# Substitutions in a minibinder against a MobA-like NTP transferase domain-containing protein

Target sequence: MQDNFGLFLGRLLEFTVSSNTNAIIIAAGLGSRLSPYTDLTPKCMLDFAGKTMLQRQIEAYRACGITDISVVRGHMADRINLPDLTYFENSDYANNNILNSLFYAEPVIRGETICGYSDILFDANVPAALLASEHDISIVVDTDWKCYYEGRIDHPIGEAENVIFDANGMVISLGKHLTLDDDVDGEFIGMFKLSARGAELFKGHFHKMKAAHWNKPFQKAAVFQKAYITDMFQSLVDDGHPVHCVTIRQGWKEIDTVEDYQKAVEALQG

Starting minibinder sequence: MEGWEKFLDKLDDQDLSGTFKFVIKRFKKGDYPKLKKLAEELDKIKDSLNREEIVEKFREIIEIIEQ

In silico complex, binder last:
């Protein structure tokens, strides 16, 4: 993973003021496909060539001038304890999923907010590209995504969170299992940004849908409590709210399996 | 900042454009008058520049920084 660009970017930003943007990292999950590595260690705290995944994410955000960083903990919460972070607790992590986990940090979904999954590694140019967006709701989409699935046995391509977008870069549809019969444009990497207005729209829509769909089907989720972030974005699109794609070409990796972990460590050591 | 061009060479055109727009946005909000003024001008043309032109604008930025 390419730290040199982050150092370059950080040096440029010495000639500017601190960002008011805050970041939220969602780190409540179990990491069961990384056993035995995750038997005593949360996924985001696994070592990747001398730094944890969480440390590497924090460094990338800080290279972009973001210093207000929050983490939603759940599984093995006391093991996620890096300094200079704000922590929120998803006490119901065994019974919910990533969308509801995010909302344990609702008090900091305000103003310009960047949110991300904790199980990805990325170069600092990725959040930089996202931060450049002036849209109210922007998601990061990798348009060169299929190559990451060549030879990836333990995480099949159908589990990718795929996106179809129009000529203006606006989301038409997204979610898992689109690849069975669809031409797709890319993969949502699990990072998105809300403007101040976008944050209020996102929160309002969440609570409207929670009230309507608690214990009921919601998008592709059997119950609202089990919704993915992509279910939320599809619901916003269905309700007429624009969701813009910030496209990238590689520069990230999802770490979900032992295979993913071993390949990523080897690449970082290279 | 020697060797800075090689850090940009690793980015394809889309990623380079995204980084460029981010840097413009940040300098517009900053306190360095020469960089702020340059960024305000670059913001007007940021969508019309090709890769080579963007690299040249980064060179201008770095020349200001290294003065």
């Amino acid at each position: 993973m390419q730290d040199n660009f982050g150092l370059f970017l950080g040096r440029l930003l010495e000639f500017t003021v601190s960002s008011n943007t805050n970041a939220i990292i969602i780190a409540a999950g179990l990491g069961s496909r990384l056993s035995p590595y995750t038997d005593l260690t949360p996924k985001c705290m696994l070592d990747f060539a001398g730094k944890t995944m969480l440390q590497r994410q924090i460094e990338a955000y800080r290279a972009c001038g973001i210093t207000d960083i929050s983490v939603v903990r759940g599984h093995m919460a006391d093991r996620i304890n890096l300094p200079d972070l704000t922590y929120f607790e998803n006490s119901d992590y065994a019974n919910n999923n990533i969308l509801n986990s995010l909302f344990y940090a609702e008090p900091v979904i305000r103003g310009e907010t960047i949110c991300g999954y904790s199980d990805i590694l990325f170069d600092a140019n990725v959040p930089a590209a996202l931060l450049a967006s002036e849209h109210d709701i922007s998601i990061v989409v990798d348009t060169d995504w299929k190559c990451y699935y060549e030879g990836r046995i333990d995480h099949p391509i159908g589990e990718a969170e795929n996106v179809i977008f129009d000529a203006n870069g606006m989301v038409i549809s997204l979610g898992k299992h689109l690849t069975l019969d669809d031409d797709v444009d890319g993969e949502f990497i699990g990072m998105f940004k809300l403007s101040a207005r976008g944050a209020e729209l996102f929160k309002g829509h969440f609570h409207k849908m929670k009230a309507a769909h608690w214990n009921k089907p919601f998008q592709k989720a059997a119950v609202f409590q089990k919704a993915y972030i992509t279910d939320m974005f599809q619901s916003l699109v269905d309700d007429g709210h624009p969701v813009h794609c910030v496209t990238i070409r590689q520069g990230w990796k999802e770490i979900d399996t032992v295979e993913d972990y071993q390949k990523a460590v080897e690449a970082l050591q290279g | 900042m020697e060797g800075w061009e090689k850090f940009l060479d690793k980015l394809d055109d889309q990623d380079l454009s995204g980084t460029f727009k981010f840097v413009i946005k940040r300098f517009k909000k900053g306190d360095y008058p020469k960089l702020k003024k340059l960024a305000e001008e670059l913001d007007k043309i940021k969508d019309s520049l090709n890769r080579e032109e963007i690299v040249e604008k980064f060179r201008e930025i770095i020349e200001i920084i290294e003065q």

All structures here are predicted, and every change in binding comes from a computational assessment of those structures, not from measurement.

## Round 1: G18D

Binder Gly18, in helix 2, only grazes target Ala128, Ala129 and Ala132. Does G18D gain or lose affinity against the starting design?

Result: Neither; predicted affinity is about unchanged. Asp18 rests against target Ala129, while binder Asp31 reaches target Val17 and binder Ile65 reaches target Leu12. These additions apparently count for little here. The starting design remains the template, the best design so far.

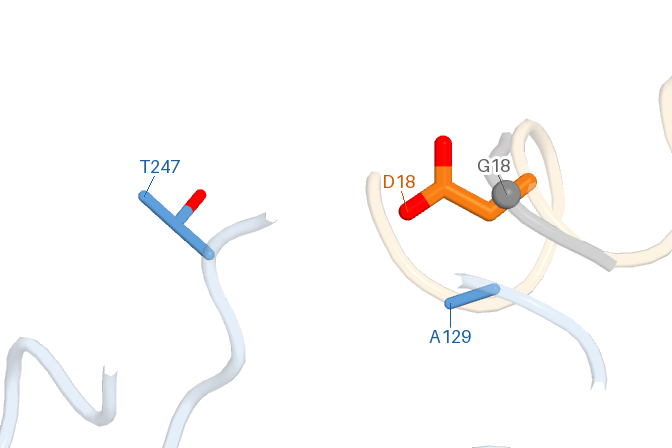
G18D near target Ala129 and Thr247, with the old side chain in gray, the new one in orange and target residues in blue. Dashes in these pictures mark polar contacts in a single prediction; the description keeps to bonds found in a majority of the models.

## Round 2: R26P/D31S

Binder Arg26, in helix 2, lies against target Leu13 and Ser19. It hydrogen-bonds to the backbone of target Val17 and Cys64, and through its own backbone to target Thr16. Binder Asp31, in a loop, brushes target Val17. How does R26P/D31S bind compared with the template?

Result: It is predicted to bind far more weakly, and no reliable bound arrangement emerges. Proline cannot supply arginine's hydrogen bonds and probably distorts the helix, though D31S may contribute.

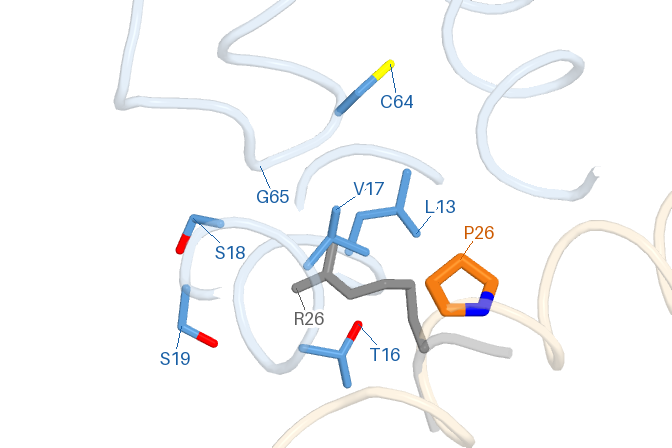
R26P with target Leu13, Thr16, Val17, Ser19 and Cys64.

## Round 3: R26S/I62T

Serine replaces the same binder arginine, which bonds to the target loop at Thr16 and Val17. Binder Ile62, in helix 4, lightly touches target Phe8 and Leu12. Is R26S/I62T a good or bad idea for binding?

Result: A bad idea; predicted binding drops, and the binder's placement is uncertain. Serine is probably too short to span arginine's contacts, although the more polar residue at position 62 could also matter.

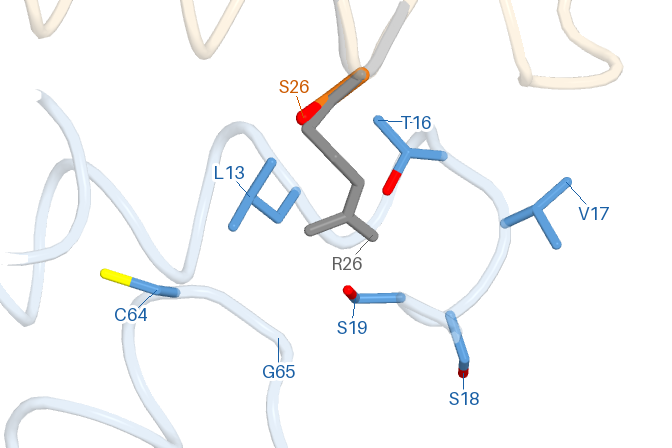
R26S with target Leu13, Thr16, Val17, Ser19 and Cys64.

## Round 4: F7E/D15S

Binder Phe7, in helix 1, sits against Asn4, Phe5 and Phe8 of the target's first helix. Binder Asp15, in helix 2, skims target Asn125, Thr247, Ile248 and Arg249. Does F7E/D15S gain or lose affinity?

Result: It gains a great deal of predicted affinity and becomes the template. Glu7 keeps contact with target Asn4 and Phe5 and hydrogen-bonds to the latter's backbone. Ser15 only grazes target Asn125, and binder Asp12 loses its salt bridge to target Arg249. A carboxylate suits the exposed backbone NH groups at the start of a helix, which may explain the gain, but the two substitutions' effects cannot be separated.

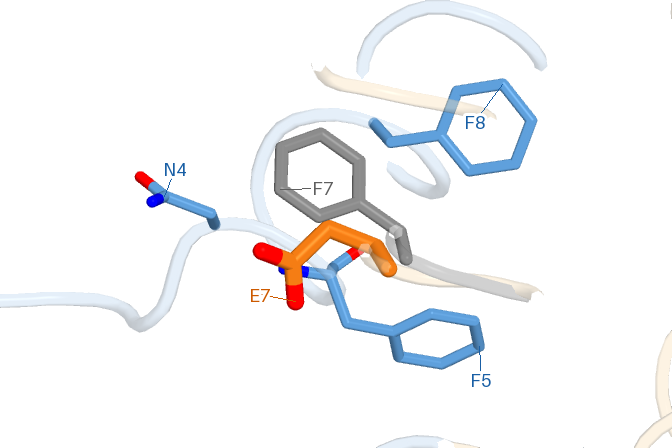
F7E with target Asn4, Phe5 and Phe8.

## Round 5: L11K/D31P

Both positions lie in binder loops: Leu11 contacts target Phe5 and Asn125, and Asp31 now rests on target Val17. How does L11K/D31P bind compared with the template?

Result: It binds more weakly in the model. Lys11 keeps target Phe5 but loses Asn125, Pro31 meets target Thr16 and Val17, and binder Glu7 loses its hydrogen bond. A charge beside the target's aromatic ring may be unfavorable, or proline may constrain its loop.

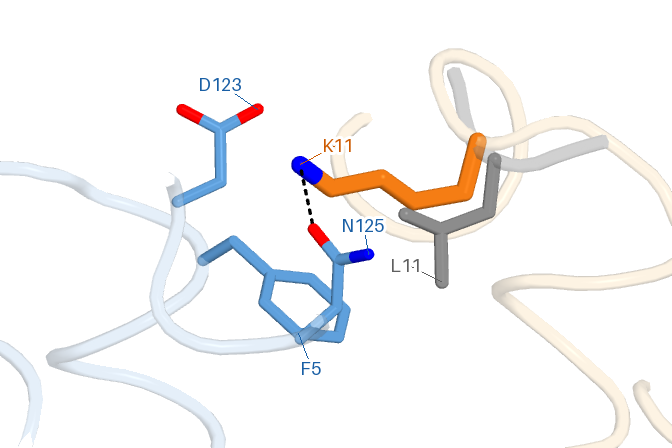
L11K with target Phe5, Asp123 and Asn125.

## Round 6: Q14E/S15T

In binder helix 2, Gln14 lies against target Thr247 and hydrogen-bonds to it, backbone included, while Ser15 grazes target Asn125. Is Q14E/S15T a good or bad idea?

Result: A bad idea; computed binding drops sharply, leaving no dependable structure to inspect. Glutamate lacks glutamine's hydrogen-bond donor, and the branched threonine may strain the helix; either could be responsible.

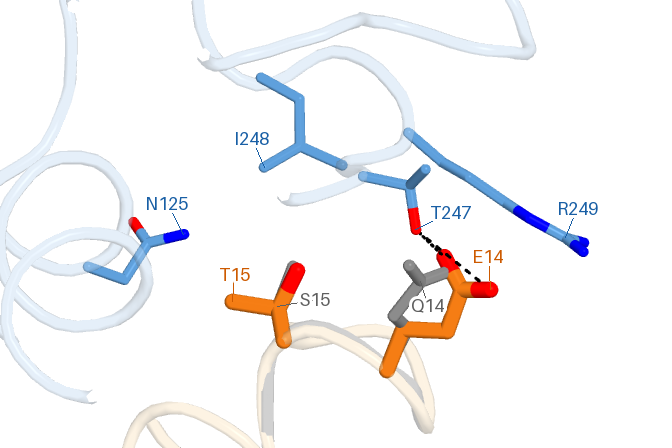
Q14E/S15T with target Asn125, Thr247, Ile248 and Arg249.

## Round 7: T19V/I62V

Binder Thr19, in helix 2, contacts target Phe5, and binder Ile62, in helix 4, now contacts target Phe8. Does T19V/I62V gain or lose affinity?

Result: It gains predicted affinity and becomes the template. Val19 touches target Phe5 and Asn125, Val62 retains target Phe8, and binder Leu8 also reaches target Phe5. Binder Glu7 loses its hydrogen bond, and binder Gln14 largely releases target Thr247. Exchanging threonine's hydroxyl for a methyl plausibly suits the neighboring aromatic ring, though I62V may share the credit.

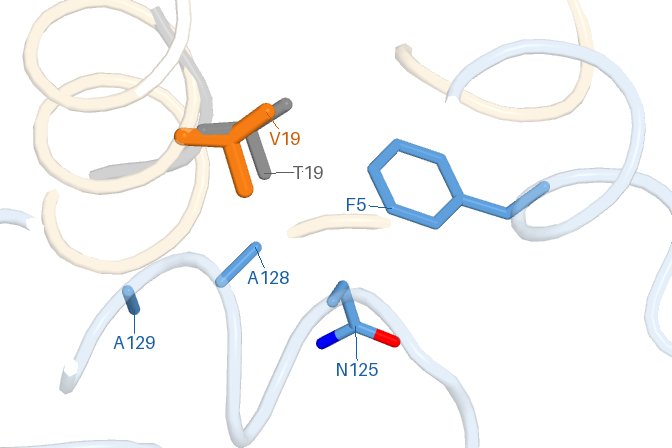
T19V with target Phe5, Asn125, Ala128 and Ala129.

## Round 8: K29A

Binder Lys29, in helix 2, makes only glancing contact with target Val17. How does K29A bind compared with the template?

Result: It is predicted to bind much as the template does and is not kept. Ala29 is equally peripheral, and neighboring contacts shift a little around target Thr16 and Ser19. The lysine seems to contribute little.

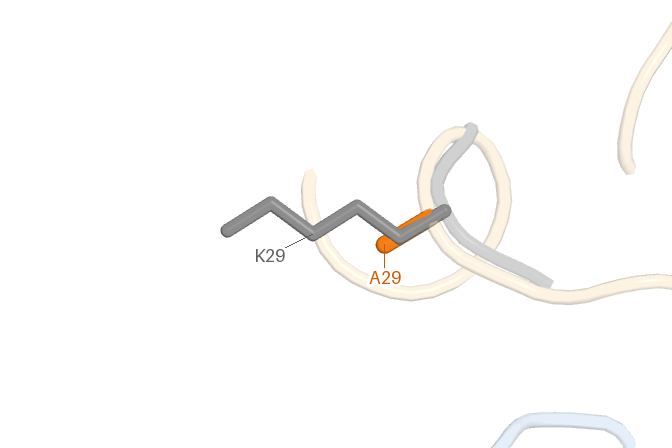
K29A, with no target residue near enough to be drawn.

## Round 9: Q14Y/F27Q

In binder helix 2, Gln14 now scarcely reaches target Thr247, whereas Phe27 nestles against target Leu12, Phe15 and Thr16. Is Q14Y/F27Q a good or bad idea?

Result: A bad idea; predicted binding falls steeply. Tyr14 remains marginal, and Gln27 trades the ring's packing for a hydrogen bond to the backbone of target Leu12. Binder Asp31 gains a backbone bond with target Phe15, while binder Leu8 loses target Phe5. The new polar contacts probably cannot repay the lost hydrophobic burial, though Q14Y is not ruled out.

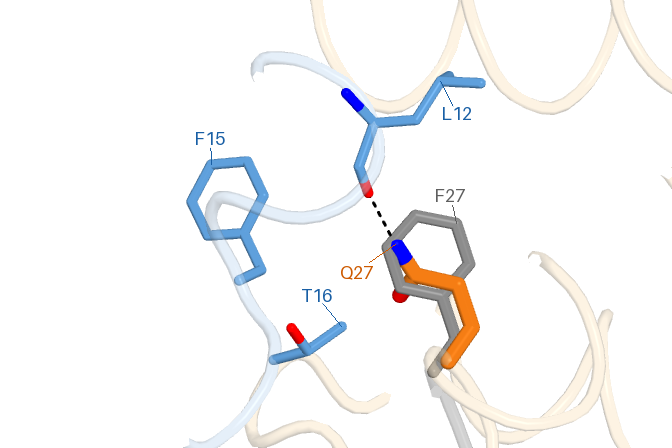
F27Q with target Leu12, Phe15 and Thr16.

## Round 10: K25T/F58Q

Binder Lys25, in helix 2, forms salt bridges with target Glu112 and Glu134 and bonds to the backbone of target Leu131, close to the like charge of target Lys193. Binder Phe58, in helix 4, covers target Phe8 and Leu12. Does K25T/F58Q gain or lose affinity?

Result: It loses much of its predicted affinity, and the complex cannot be modelled with confidence. Removing both charge pairing and aromatic packing is the likely cause, with neither share known.

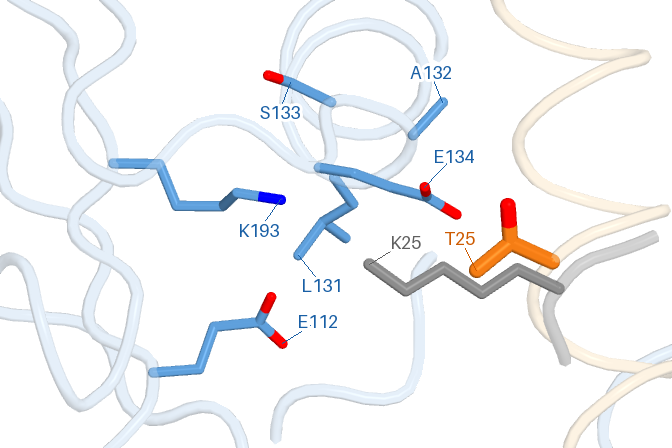
K25T with target Glu112, Leu131, Glu134 and Lys193.

## Round 11: F58H

Here binder Phe58, lying on target Phe8 and Leu12, changes alone. How does F58H bind compared with the template?

Result: It is predicted to bind far more weakly. His58 keeps target Phe8 but loses Leu12, which binder Met1 now touches, and binder Arg26 no longer lies against target Thr16. A smaller, more polar ring appears to cover this hydrophobic helix face poorly.

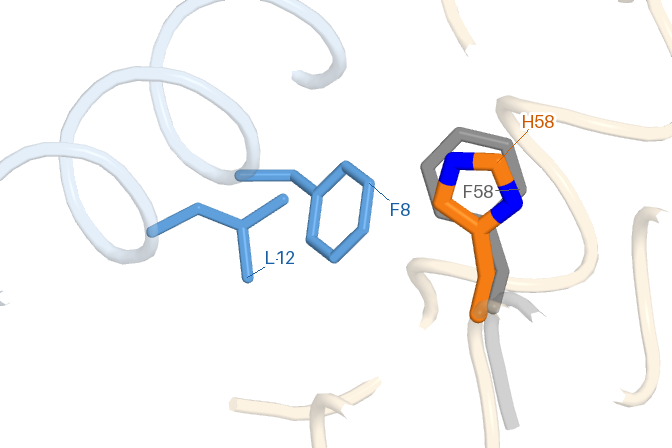
F58H with target Phe8 and Leu12.

## Round 12: E7D

Binder Glu7, in helix 1, rests against target Asn4 and Phe5. Is E7D, which keeps the charge on a shorter side chain, a good or bad idea?

Result: A bad idea; modelled binding drops greatly. Asp7 touches the same residues, and binder Gln14 and Lys25 even gain bonds to the backbone of target Thr247 and Ser133, respectively. The contacts do not explain the loss. Glutamate's extra reach may place its charge better at the start of the target helix.

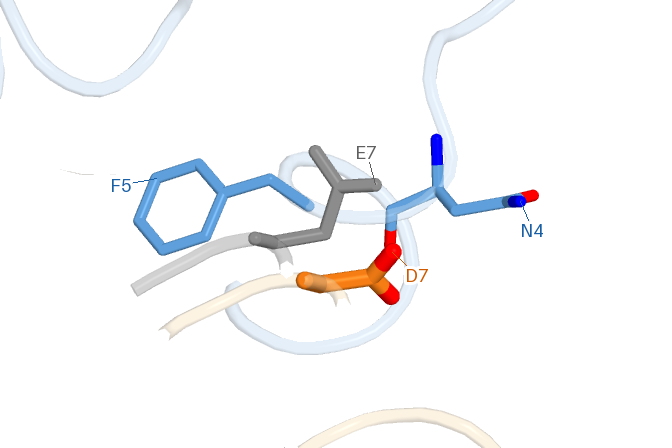
E7D with target Asn4 and Phe5.

## Round 13: M1I/V19M

Met1, at the binder's N-terminus, touches target Phe8 and Arg11. Binder Val19, in helix 2, meets target Phe5 and Asn125. Does M1I/V19M gain or lose affinity?

Result: It loses predicted affinity by a wide margin. Ile1 keeps the same partners, while Met19 leaves target Asn125 and lies against target Phe5, Phe8 and Leu9. The longer side chain may crowd a space that fits valine, although M1I could contribute.

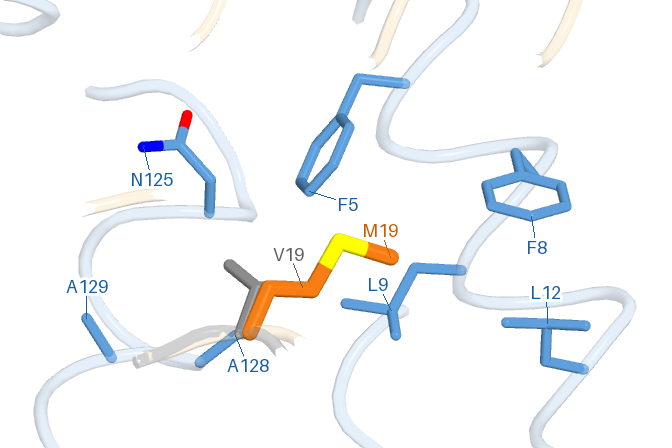
V19M with target Phe5, Phe8, Leu9 and Asn125.

## Round 14: D31F/I61L

Binder loop residue Asp31 brushes target Val17, and binder Ile61, in helix 4, just reaches target Leu12. How does D31F/I61L bind compared with the template?

Result: It binds far more weakly in the prediction. Phe31 settles on target Val17, and Leu61 has no consistent target contact. Binder Asp12 regains its salt bridge to target Arg249, and binder Lys25 bonds to the backbone of target Ser133. These contacts leave so large a loss unexplained; the binder's own loop or core may be disturbed.

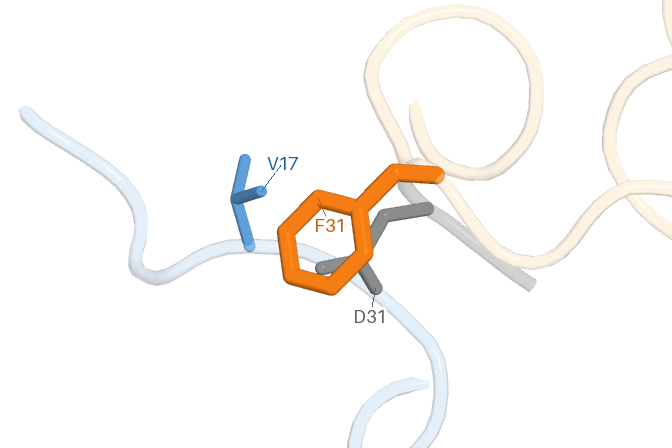
D31F with target Val17.

## Round 15: R26L/F58I

Binder Arg26 contacts target Leu13 and Thr16, hydrogen-bonding to the latter and to the backbone of target Val17 and Cys64. Binder Phe58 covers target Phe8 and Leu12. Is R26L/F58I a good or bad idea?

Result: A bad idea; expected binding falls sharply. Leu26 keeps the packing and bonds through its backbone to target Thr16, but the bonds to target Val17 and Cys64 vanish. Ile58 merely grazes target Phe8, and binder Phe22 loses target Leu13. Both substitutions plausibly cost something.

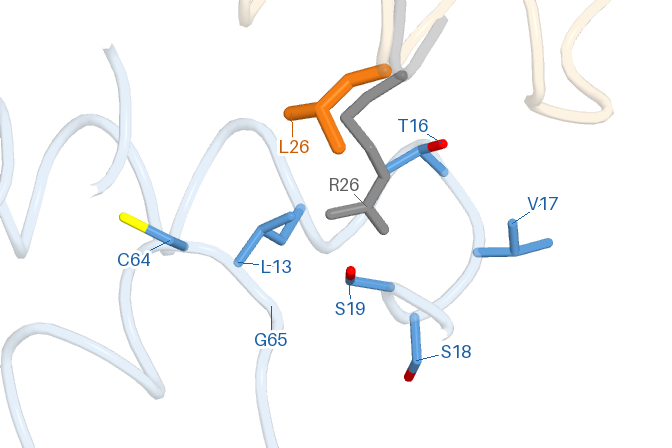
R26L with target Leu13, Thr16, Val17 and Cys64.

## Round 16: G18D

Binder Gly18 still skims target Ala128, Ala129 and Ala132, but the template now carries F7E/D15S/T19V/I62V. Does G18D gain or lose affinity in this setting?

Result: It gains predicted affinity and becomes the template. Asp18 again rests on target Ala129, now joined by binder Val19. Binder Lys25 gains target Ala132 but loses its salt bridge to target Glu112, and binder Arg26 packs less closely with target Thr16. Since G18D is neutral in round 1, its benefit seems to depend on the intervening substitutions, perhaps the adjacent valine.

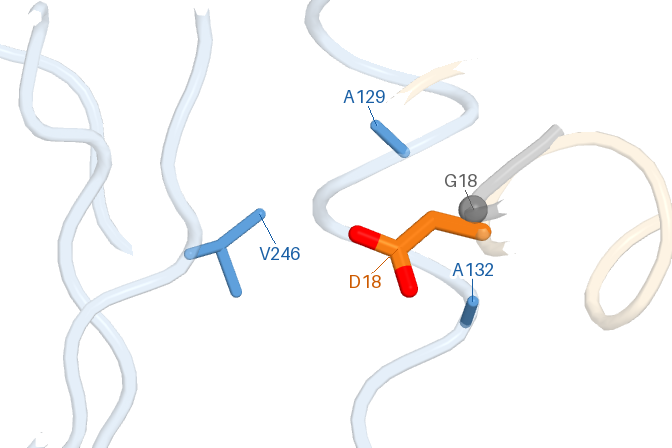
G18D with target Ala129, Ala132 and Val246.

## What this target wants from a binder

The best design carries F7E/D15S/G18D/T19V/I62V. It has a confidently modelled interface and is predicted to bind far more tightly than the start.

Final sequence: MEGWEKELDKLDDQSLSDVFKFVIKRFKKGDYPKLKKLAEELDKIKDSLNREEIVEKFREIVEIIEQ

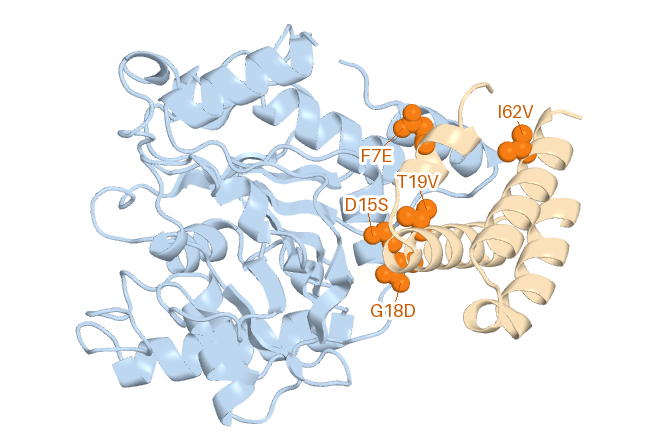
The final complex, with the target in pale blue, the binder in pale orange and side chains that differ from the start as orange spheres.

The predictions favor hydrophobic cover along the target's first helix, from Phe5 to Phe15. Binder Phe58 has the clearest support, and Phe27 probably plays a similar part. Binder Trp4, Leu8, Phe22, Val23, Leu35 and Ile65 also line this surface, though none is varied. A compact nonpolar residue such as valine appears to suit binder position 19.

Around that core, the favored binder has glutamate at position 7, arginine at 26 to reach the target backbone, and lysine at 25 to pair with target Glu134. The evidence for 19, 25, 26 and 27 comes only from paired substitutions. Aspartate at 18 helps once the other retained substitutions are present, while position 29 tolerates alanine.

The predictions argue against shortening binder Glu7, putting polar residues in place of the interface phenylalanines, or removing Arg26. They also show that added contacts alone do not ensure tighter computed binding, and that a neutral substitution can merit another try after its neighbors change.